# Minibinder design against a putative nickel-responsive regulator from Acidobacteriota

Target sequence: MAGLERITLAIDSDLLSRFDRLLAARGLGNRSEAVRDLIRARLVEEERSTGRKEVVGSLTLLYDHEQRELSDRLVEAGHHHHGARVLATLHVHLDERLCLELLALRGTPAELRLFADALLGLKGVMHGQLVVSSPAVASPRRRRRGKAGAHAHPHDHPHSH

Starting binder: RERVITLHVVPFDDESERALGLFMDRMLENGVDLEFVLESLEAFLRFYEELRDRRSRSAEMSFRIYQ

Here is the predicted structure of the unmutated complex.
């Protein structure tokens, strides 16, 4: 076992009691091993959420219609973006200058992120939000605002059969 | 996921309602559930309501599907 390190964690006593009850119910007698398994599972989820499996996403954009480049880029993105493809759009002219657009997209999470970043970086885009579907892991429930930023499953483990 | 999604939608004309329905259908046929569809629409509809109310103008919504 090369490379084991010891760490000390301060954990809320109620939270720890609930964890210990779960381990006992599952017949898991080694707290350190259970924690290592949780760390591994989270790292696997992170790799999966940025992996190669195609998902559906949606991108909301608010932009200035008077920016000619943006209109051309949206048309180009609909036809020729690497790996990500546009399934459908809703387009609203809010007034002579402001447009609101919702795009349904398909691609890997990385492809959807790259597609969104390319559009959000264009001059004239005032706001944008990408929401990505997930089988269980990359829930978009305002994780960018969450305190921990990355914890996504405060409940059931996938292996609990 | 204790969050309740409440959509406050200003009246759409018939064509805009149809376009919204087609967009939702396209998402559903690609394997997402209704909860994801509603979450996807949340920001869009909130911006639509907020901005449309301020401008007091009719807005047209168009739908485009890609192969």
């Amino acid at each position: 076992m090369a490379g084991l390190e010891r760490i000390t964690l301060a954990i809320d006593s109620d939270l720890l009691s609930r964890f210990d009850r779960l381990l006992a119910a599952r017949g898991l007698g080694n707290r350190s091993e259970a924690v290592r398994d949780l760390i591994r599972a989270r790292l696997v989820e992170e790799e999966r959420s940025t992996g190669r499996k195609e998902v559906v996403g949606s991108l909301t954009l608010l932009y200035d219609h008077e920016q000619r480049e943006l209109s051309d880029r949206l048309v180009e993105a609909g036809h020729h973006h690497h790996g990500a493809r546009v399934l459908a759009t809703l387009h609203v002219h809010l007034d002579e200058r402001l447009c609101l657009e919702l795009l349904a997209l398909r691609g890997t999470p990385a492809e959807l992120r790259l597609f969104a970043d390319a559009l959000l970086g264009l001059k004239g885009v005032m706001h944008g939000q990408l929401v990505v579907s997930s089988p269980a892991v990359a829930s978009p429930r305002r994780r960018r605002r969450g305190k921990a930023g990355a914890h996504a499953h405060p409940h059931d483990h996938p292996h609990s059969h | 996921r204790e969050r309740v999604i409440t959509l406050h939608v200003v009246p759409f004309d018939d064509e805009s309602e149809r376009a919204l329905g087609l967009f939702m259908d396209r998402m559903l046929e690609n394997g997402v559930d209704l909860e994801f569809v509603l979450e996807s629409l949340e920001a869009f509809l909130r911006f639509y309501e907020e901005l449309r109310d301020r401008r007091s103008r009719s807005a047209e919504m168009s739908f485009r599907i890609y192969q």

All structures and binding effects described here are computed, not measured.

## 1. A19V, F44H, F63Y

Binder F44 lies against target L90, V92 and L100–L102, F63 meets target A88 and L90, and A19 grazes L90. The candidate comes out far behind in the prediction, with no reliable placement on the target. Adding polar groups to this hydrophobic patch may be costly.

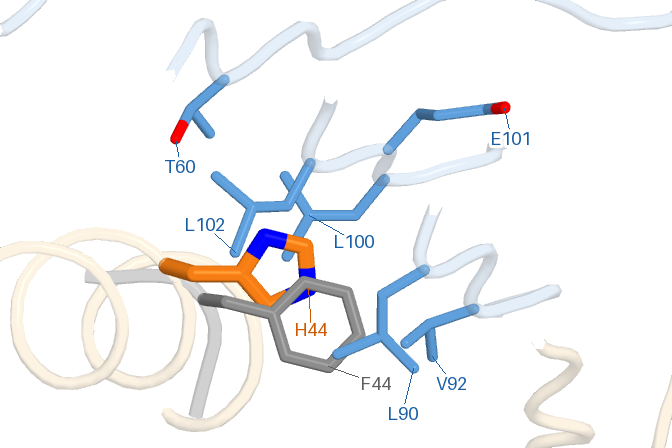
F44H near target L90, V92, L100 and L102, with the old side chain gray, the new one orange and target residues blue. Only one of the repeated predictions is pictured each time, with dashes for its possible hydrogen bonds; some don't hold up in repeat predictions, and the text doesn't count them.

## 2. S40T, R57S

Binder S40 hydrogen-bonds to target S58, while R57 has no steady partner. Computed binding goes up, and this becomes the working design. T40 now rests against target L102, and S57 stays free. Threonine's extra methyl group plausibly explains the gain, though neither mutation is tested alone.

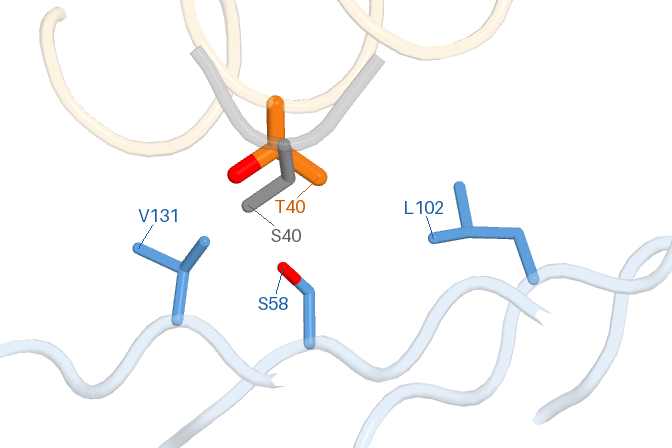
S40T with target S58, L102 and V131.

## 3. E35K, E39K

Neither glutamate, both in the binder's second helix, holds a lasting target contact. The charge reversals are predicted to be neutral and are not kept. The lysines find no partners either, which probably explains the indifference.

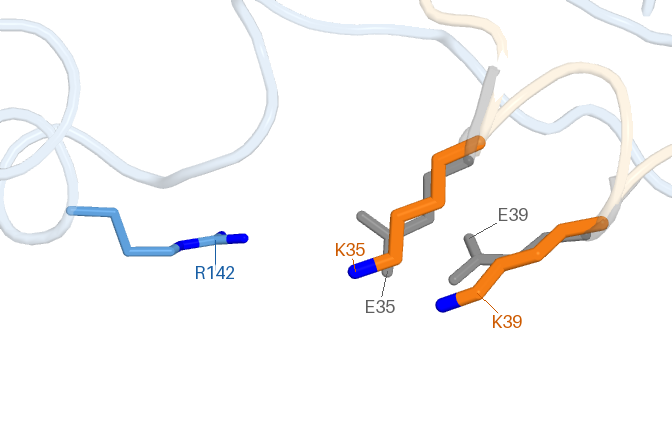
E35K and E39K with target R142.

## 4. F36S, E39L, R55K

Binder F36 covers target V131–S133, and E39 is free. Binder R55 forms a salt bridge with target D95 and touches L98. This candidate is expected to be a much weaker binder, and its position on the target is uncertain. Serine may leave V131 without a hydrophobic partner, but the other mutations could contribute.

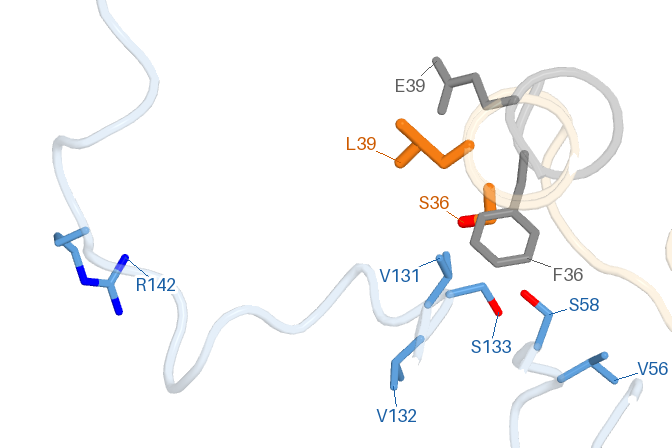
F36S and E39L near target V56, S58 and V131–S133.

## 5. F36H, Y48F, F63Y

Binder F36 sits over target V131–S133, Y48 against V92, L94 and L100, and F63 against A88 and L90. Computed binding drops sharply, leaving no dependable model of the complex. As in candidate 1, histidine and tyrosine replace phenylalanines, so added polarity is again a suspect.

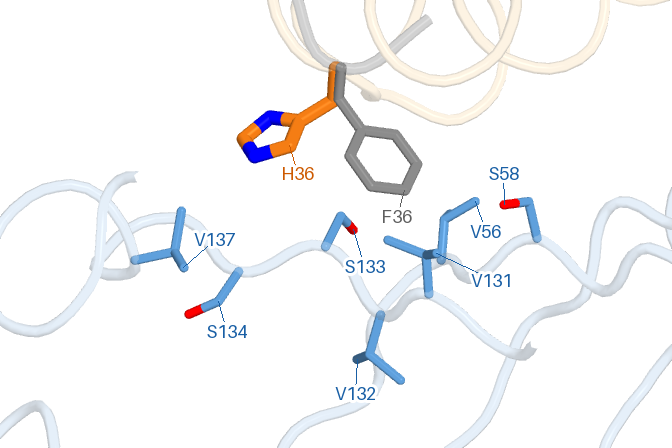
F36H, overlaid on the earlier design's pose, near target V56, S58 and V131–S134.

## 6. T40N, L51V, I65V

Binder T40 touches target L102, L51 reaches L62, L94 and L100, and I65 brushes L87 and A88. The mutations are predicted to be strongly deleterious, with no convincing binding mode. Each removes nonpolar surface, and valine may be too short to span the three target leucines.

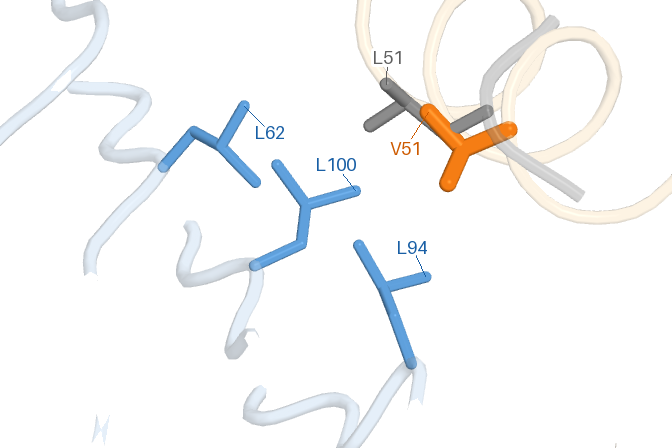
L51V, overlaid on the earlier design's pose, with target L62, L94 and L100.

## 7. F23M, R55V

F23, in the binder's first helix, bridges target A88–L90 and L102–A104. Binder R55 pairs with target D95 and touches L98. The prediction puts this candidate far behind and cannot place it reliably. Flexible methionine may be a poor substitute for a broad ring. The D95 salt bridge is also no longer possible.

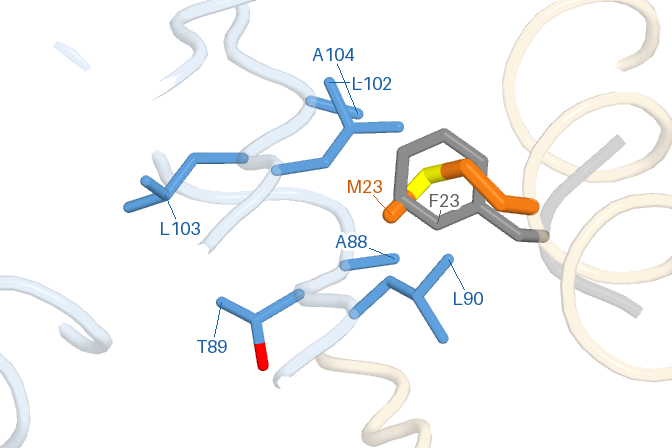
F23M with target A88–L90 and L102–A104.

## 8. A43T, S62T, F63L

Binder A43 has no steady contact. In the binder's second strand, S62 makes a backbone hydrogen bond with target H91, and F63 touches A88 and L90. The candidate comes out ahead in the prediction and becomes the working design.

The binder shifts: T43 reaches target Q129, T62 keeps the backbone bond, L63 retains L90, and F36 gains target V56–S58. Binder Y48 and L51 lose target V92 and L100, respectively. The smaller leucine may let the binder settle, and threonine suits a strand, but the credit cannot be divided.

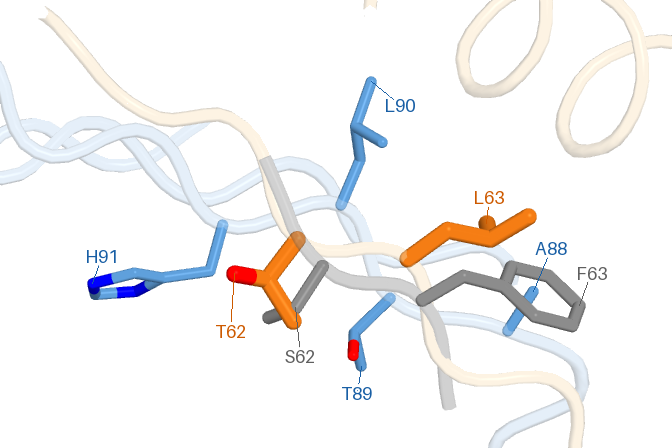
F63L and S62T with target A88–H91.

## 9. L22E, F47M, S56N

Binder F47 contacts target T60, L100, H127 and G128. Binder S56 bonds to the backbone of target L94 and touches D95, while L22 is free. Computed binding goes down. M47 loses G128, N56 loses both partners, and binder F44 parts from target V92. Since glutamine is later tolerated at 47, the loosened loop or the new charge at 22 may matter more than the missing ring.

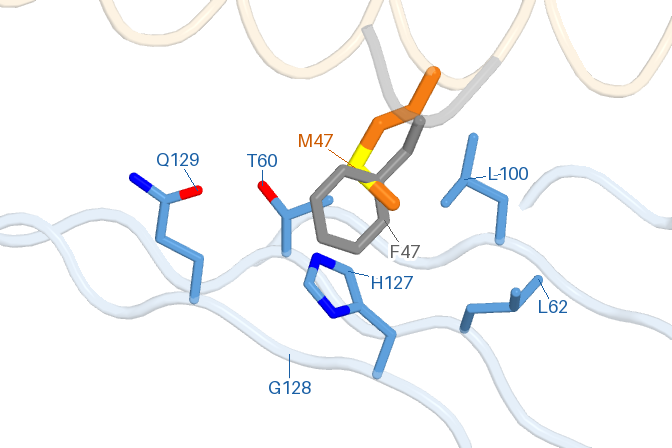
F47M near target T60, L100, H127 and G128.

## 10. R1Q, F36R, F44W

Binder R1 is away from the interface, F36 spans target V56–S58 and V131–S133, and F44 meets V92, L100 and L102. A much weaker binder is expected, with no trustworthy fit to the target. Arginine likely puts a charge among target valines, and tryptophan may crowd the site at 44.

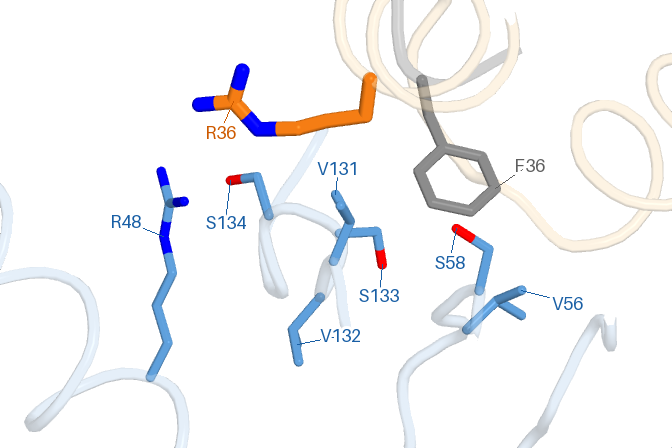
F36R near target V56, S58 and V131–S134.

## 11. L20F, R46E, R64K

Binder L20 grazes target L90, R46 hydrogen-bonds to Q129, and R64 pairs with T89 through the backbone. This set is predicted to be deleterious. F20 contacts L90 more fully and K64 keeps the backbone bond, but E46 loses Q129. Binder T43 also leaves Q129, and S56 loses its bond to target L94. These lost contacts probably outweigh the added packing.

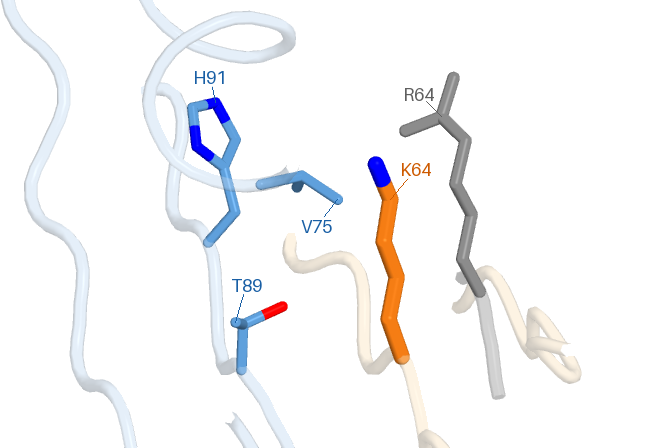
R64K with target V75, T89 and H91.

## 12. R3W, F36M, E39F

Binder R3 has no target partner, F36 covers target V56–S58 and V131–S133, and E39 now touches V131. Computed binding falls steeply. W3 stays free, M36 gives up V56 and S58, and F39 keeps V131. Binder T43, F47 and Y48 each lose a contact, suggesting that the second helix sits less well.

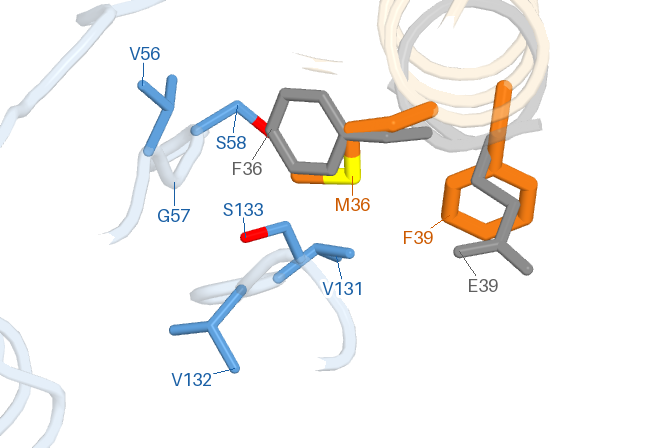
F36M and E39F with target V56–S58 and V131–S133.

## 13. N30H, T43I, R55N

Binder N30 touches target L87 and hydrogen-bonds to R106, T43 meets Q129, and R55 now lies against L94. The prediction is about level, so the working design stays. H30 keeps both partners, I43 adds target T60, and N55 moves to D95. Binder S56 loses its backbone bond to target L94, so gains and losses may cancel.

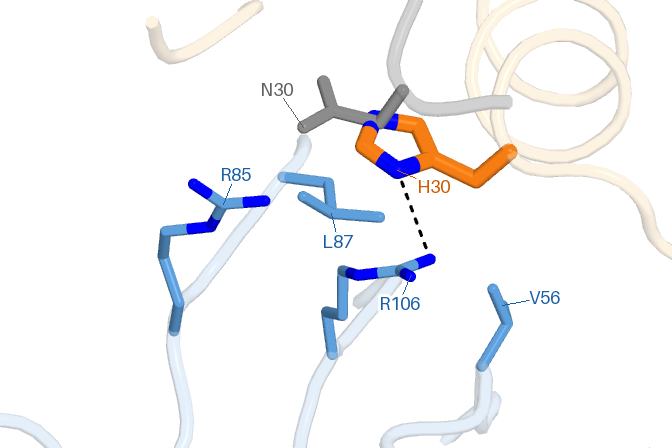
N30H near target R85, L87 and R106.

## 14. A19L, F36V, E60I

Binder A19 skims target L90, F36 covers V56–S58 and V131–S133, and E60 bonds to the backbone of H93. The candidate is expected to be a stronger binder and becomes the working design.

L19 still only skims L90, I60 keeps the backbone bond, and V36 touches just V131. Binder M27 gains target V56, and T43 gains T60. A compact nonpolar residue at 36 may let the helices settle differently. Leucine also favors helices and isoleucine strands, so either could contribute.

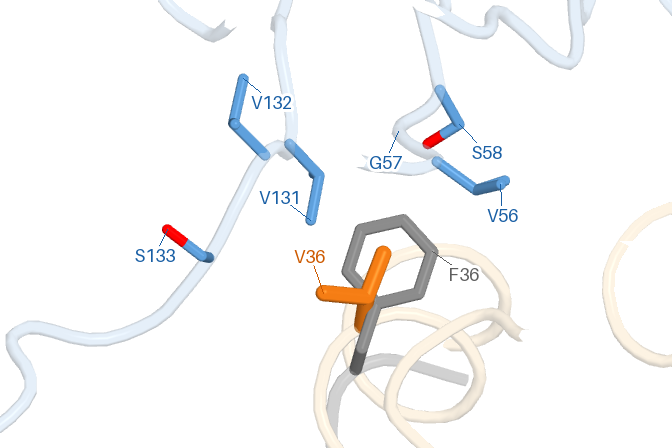
F36V with target V56–S58 and V131–S133.

## 15. N30H, F47Q

Binder N30 touches target L87 and bonds to R106 through the backbone, while F47 meets T60, L100, H127 and G128. Computed binding hardly changes, and the mutations are not kept. H30 preserves its contacts. Q47 keeps L100 and hydrogen-bonds to H127, perhaps making up for the ring.

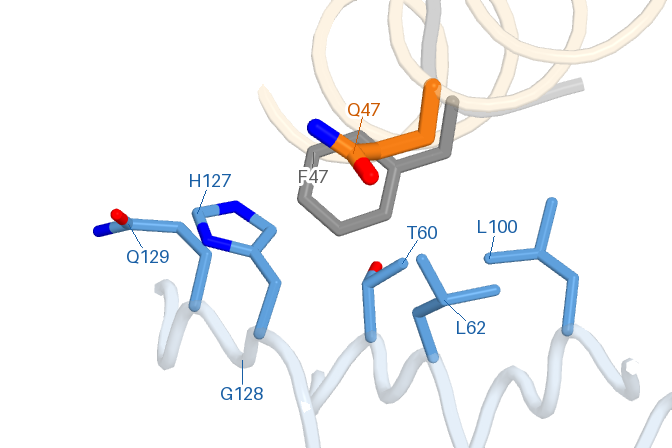
F47Q near target T60, L100 and H127.

## 16. L20P, L63Q

Both binder leucines rest on target L90. This candidate lands far behind in the prediction. P20 still touches L90, but Q63 makes only glancing contact, and binder M27, T43 and F47 each lose a partner. Proline likely distorts the first helix, while glutamine is a poor match for a hydrophobic neighbor.

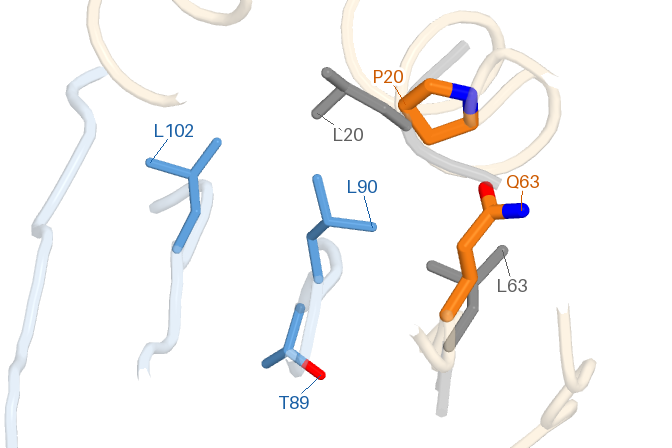
L63Q and L20P with target T89, L90 and L102.

## 17. N30H, V32A, F47Q

Binder N30 contacts target L87 and R106, V32 touches V56, and F47 meets T60, L100, H127 and G128. The combination is predicted to be neutral, and the working design stands. H30 retains only L87, Q47 only L100, and A32 still reaches V56. The contacts do not explain why these losses cost so little.

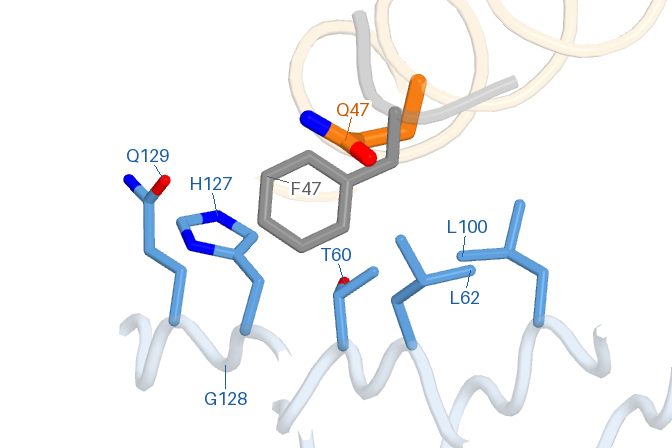
F47Q near target T60, L100 and H127.

## The resulting design

Candidate 14 is the best overall and comes out far ahead of the start in the prediction, with a confidently modelled interface. It carries A19L, F36V, S40T, A43T, R57S, E60I, S62T and F63L.

Final binder: RERVITLHVVPFDDESERLLGLFMDRMLENGVDLEVVLETLETFLRFYEELRDRRSSSAIMTLRIYQ

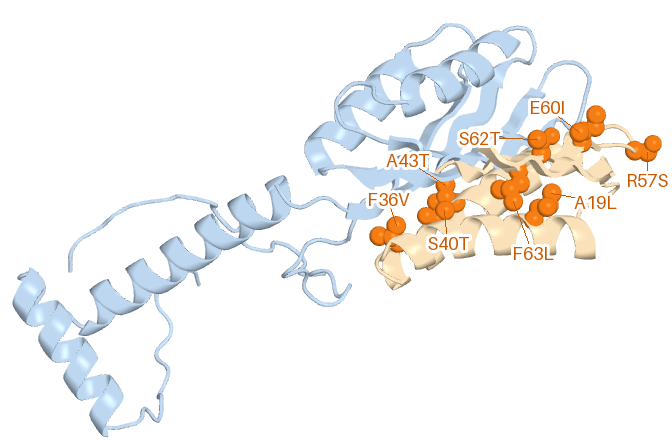
The final complex, with the target pale blue, the binder pale orange and side chains that differ from the start as orange spheres.

## What the predictions favor

The predictions favor a binder that extends the target's sheet and covers its hydrophobic face with two helices. Binder positions 60, 62, 64 and 66 make backbone bonds to target H93, H91, T89 and L87. These bonds survive side-chain changes at 60, 62 and 64, and strand-forming residues suit 60 and 62.

On the binder, the hydrophobic contacts center on F23 over target A88–L90 and L102–A104, F44 against V92, L100 and L102, and L51 among the target's leucines. L20, M61 and L63 surround target L90. Compact side chains fit along the second helix: valine at 36 beside target V131, threonine at 40 by S58 and L102, and threonine at 43 by T60 and Q129. There is latitude for histidine at 30, glutamine at 47 and lysine at 35 and 39.

The predictions argue against polar or charged residues at 36, 44 and 63, tryptophan at 44, methionine at 23 or 36, a shorter side chain at 51, and proline in the first helix. Each appears only alongside other mutations, so these cautions are inferences.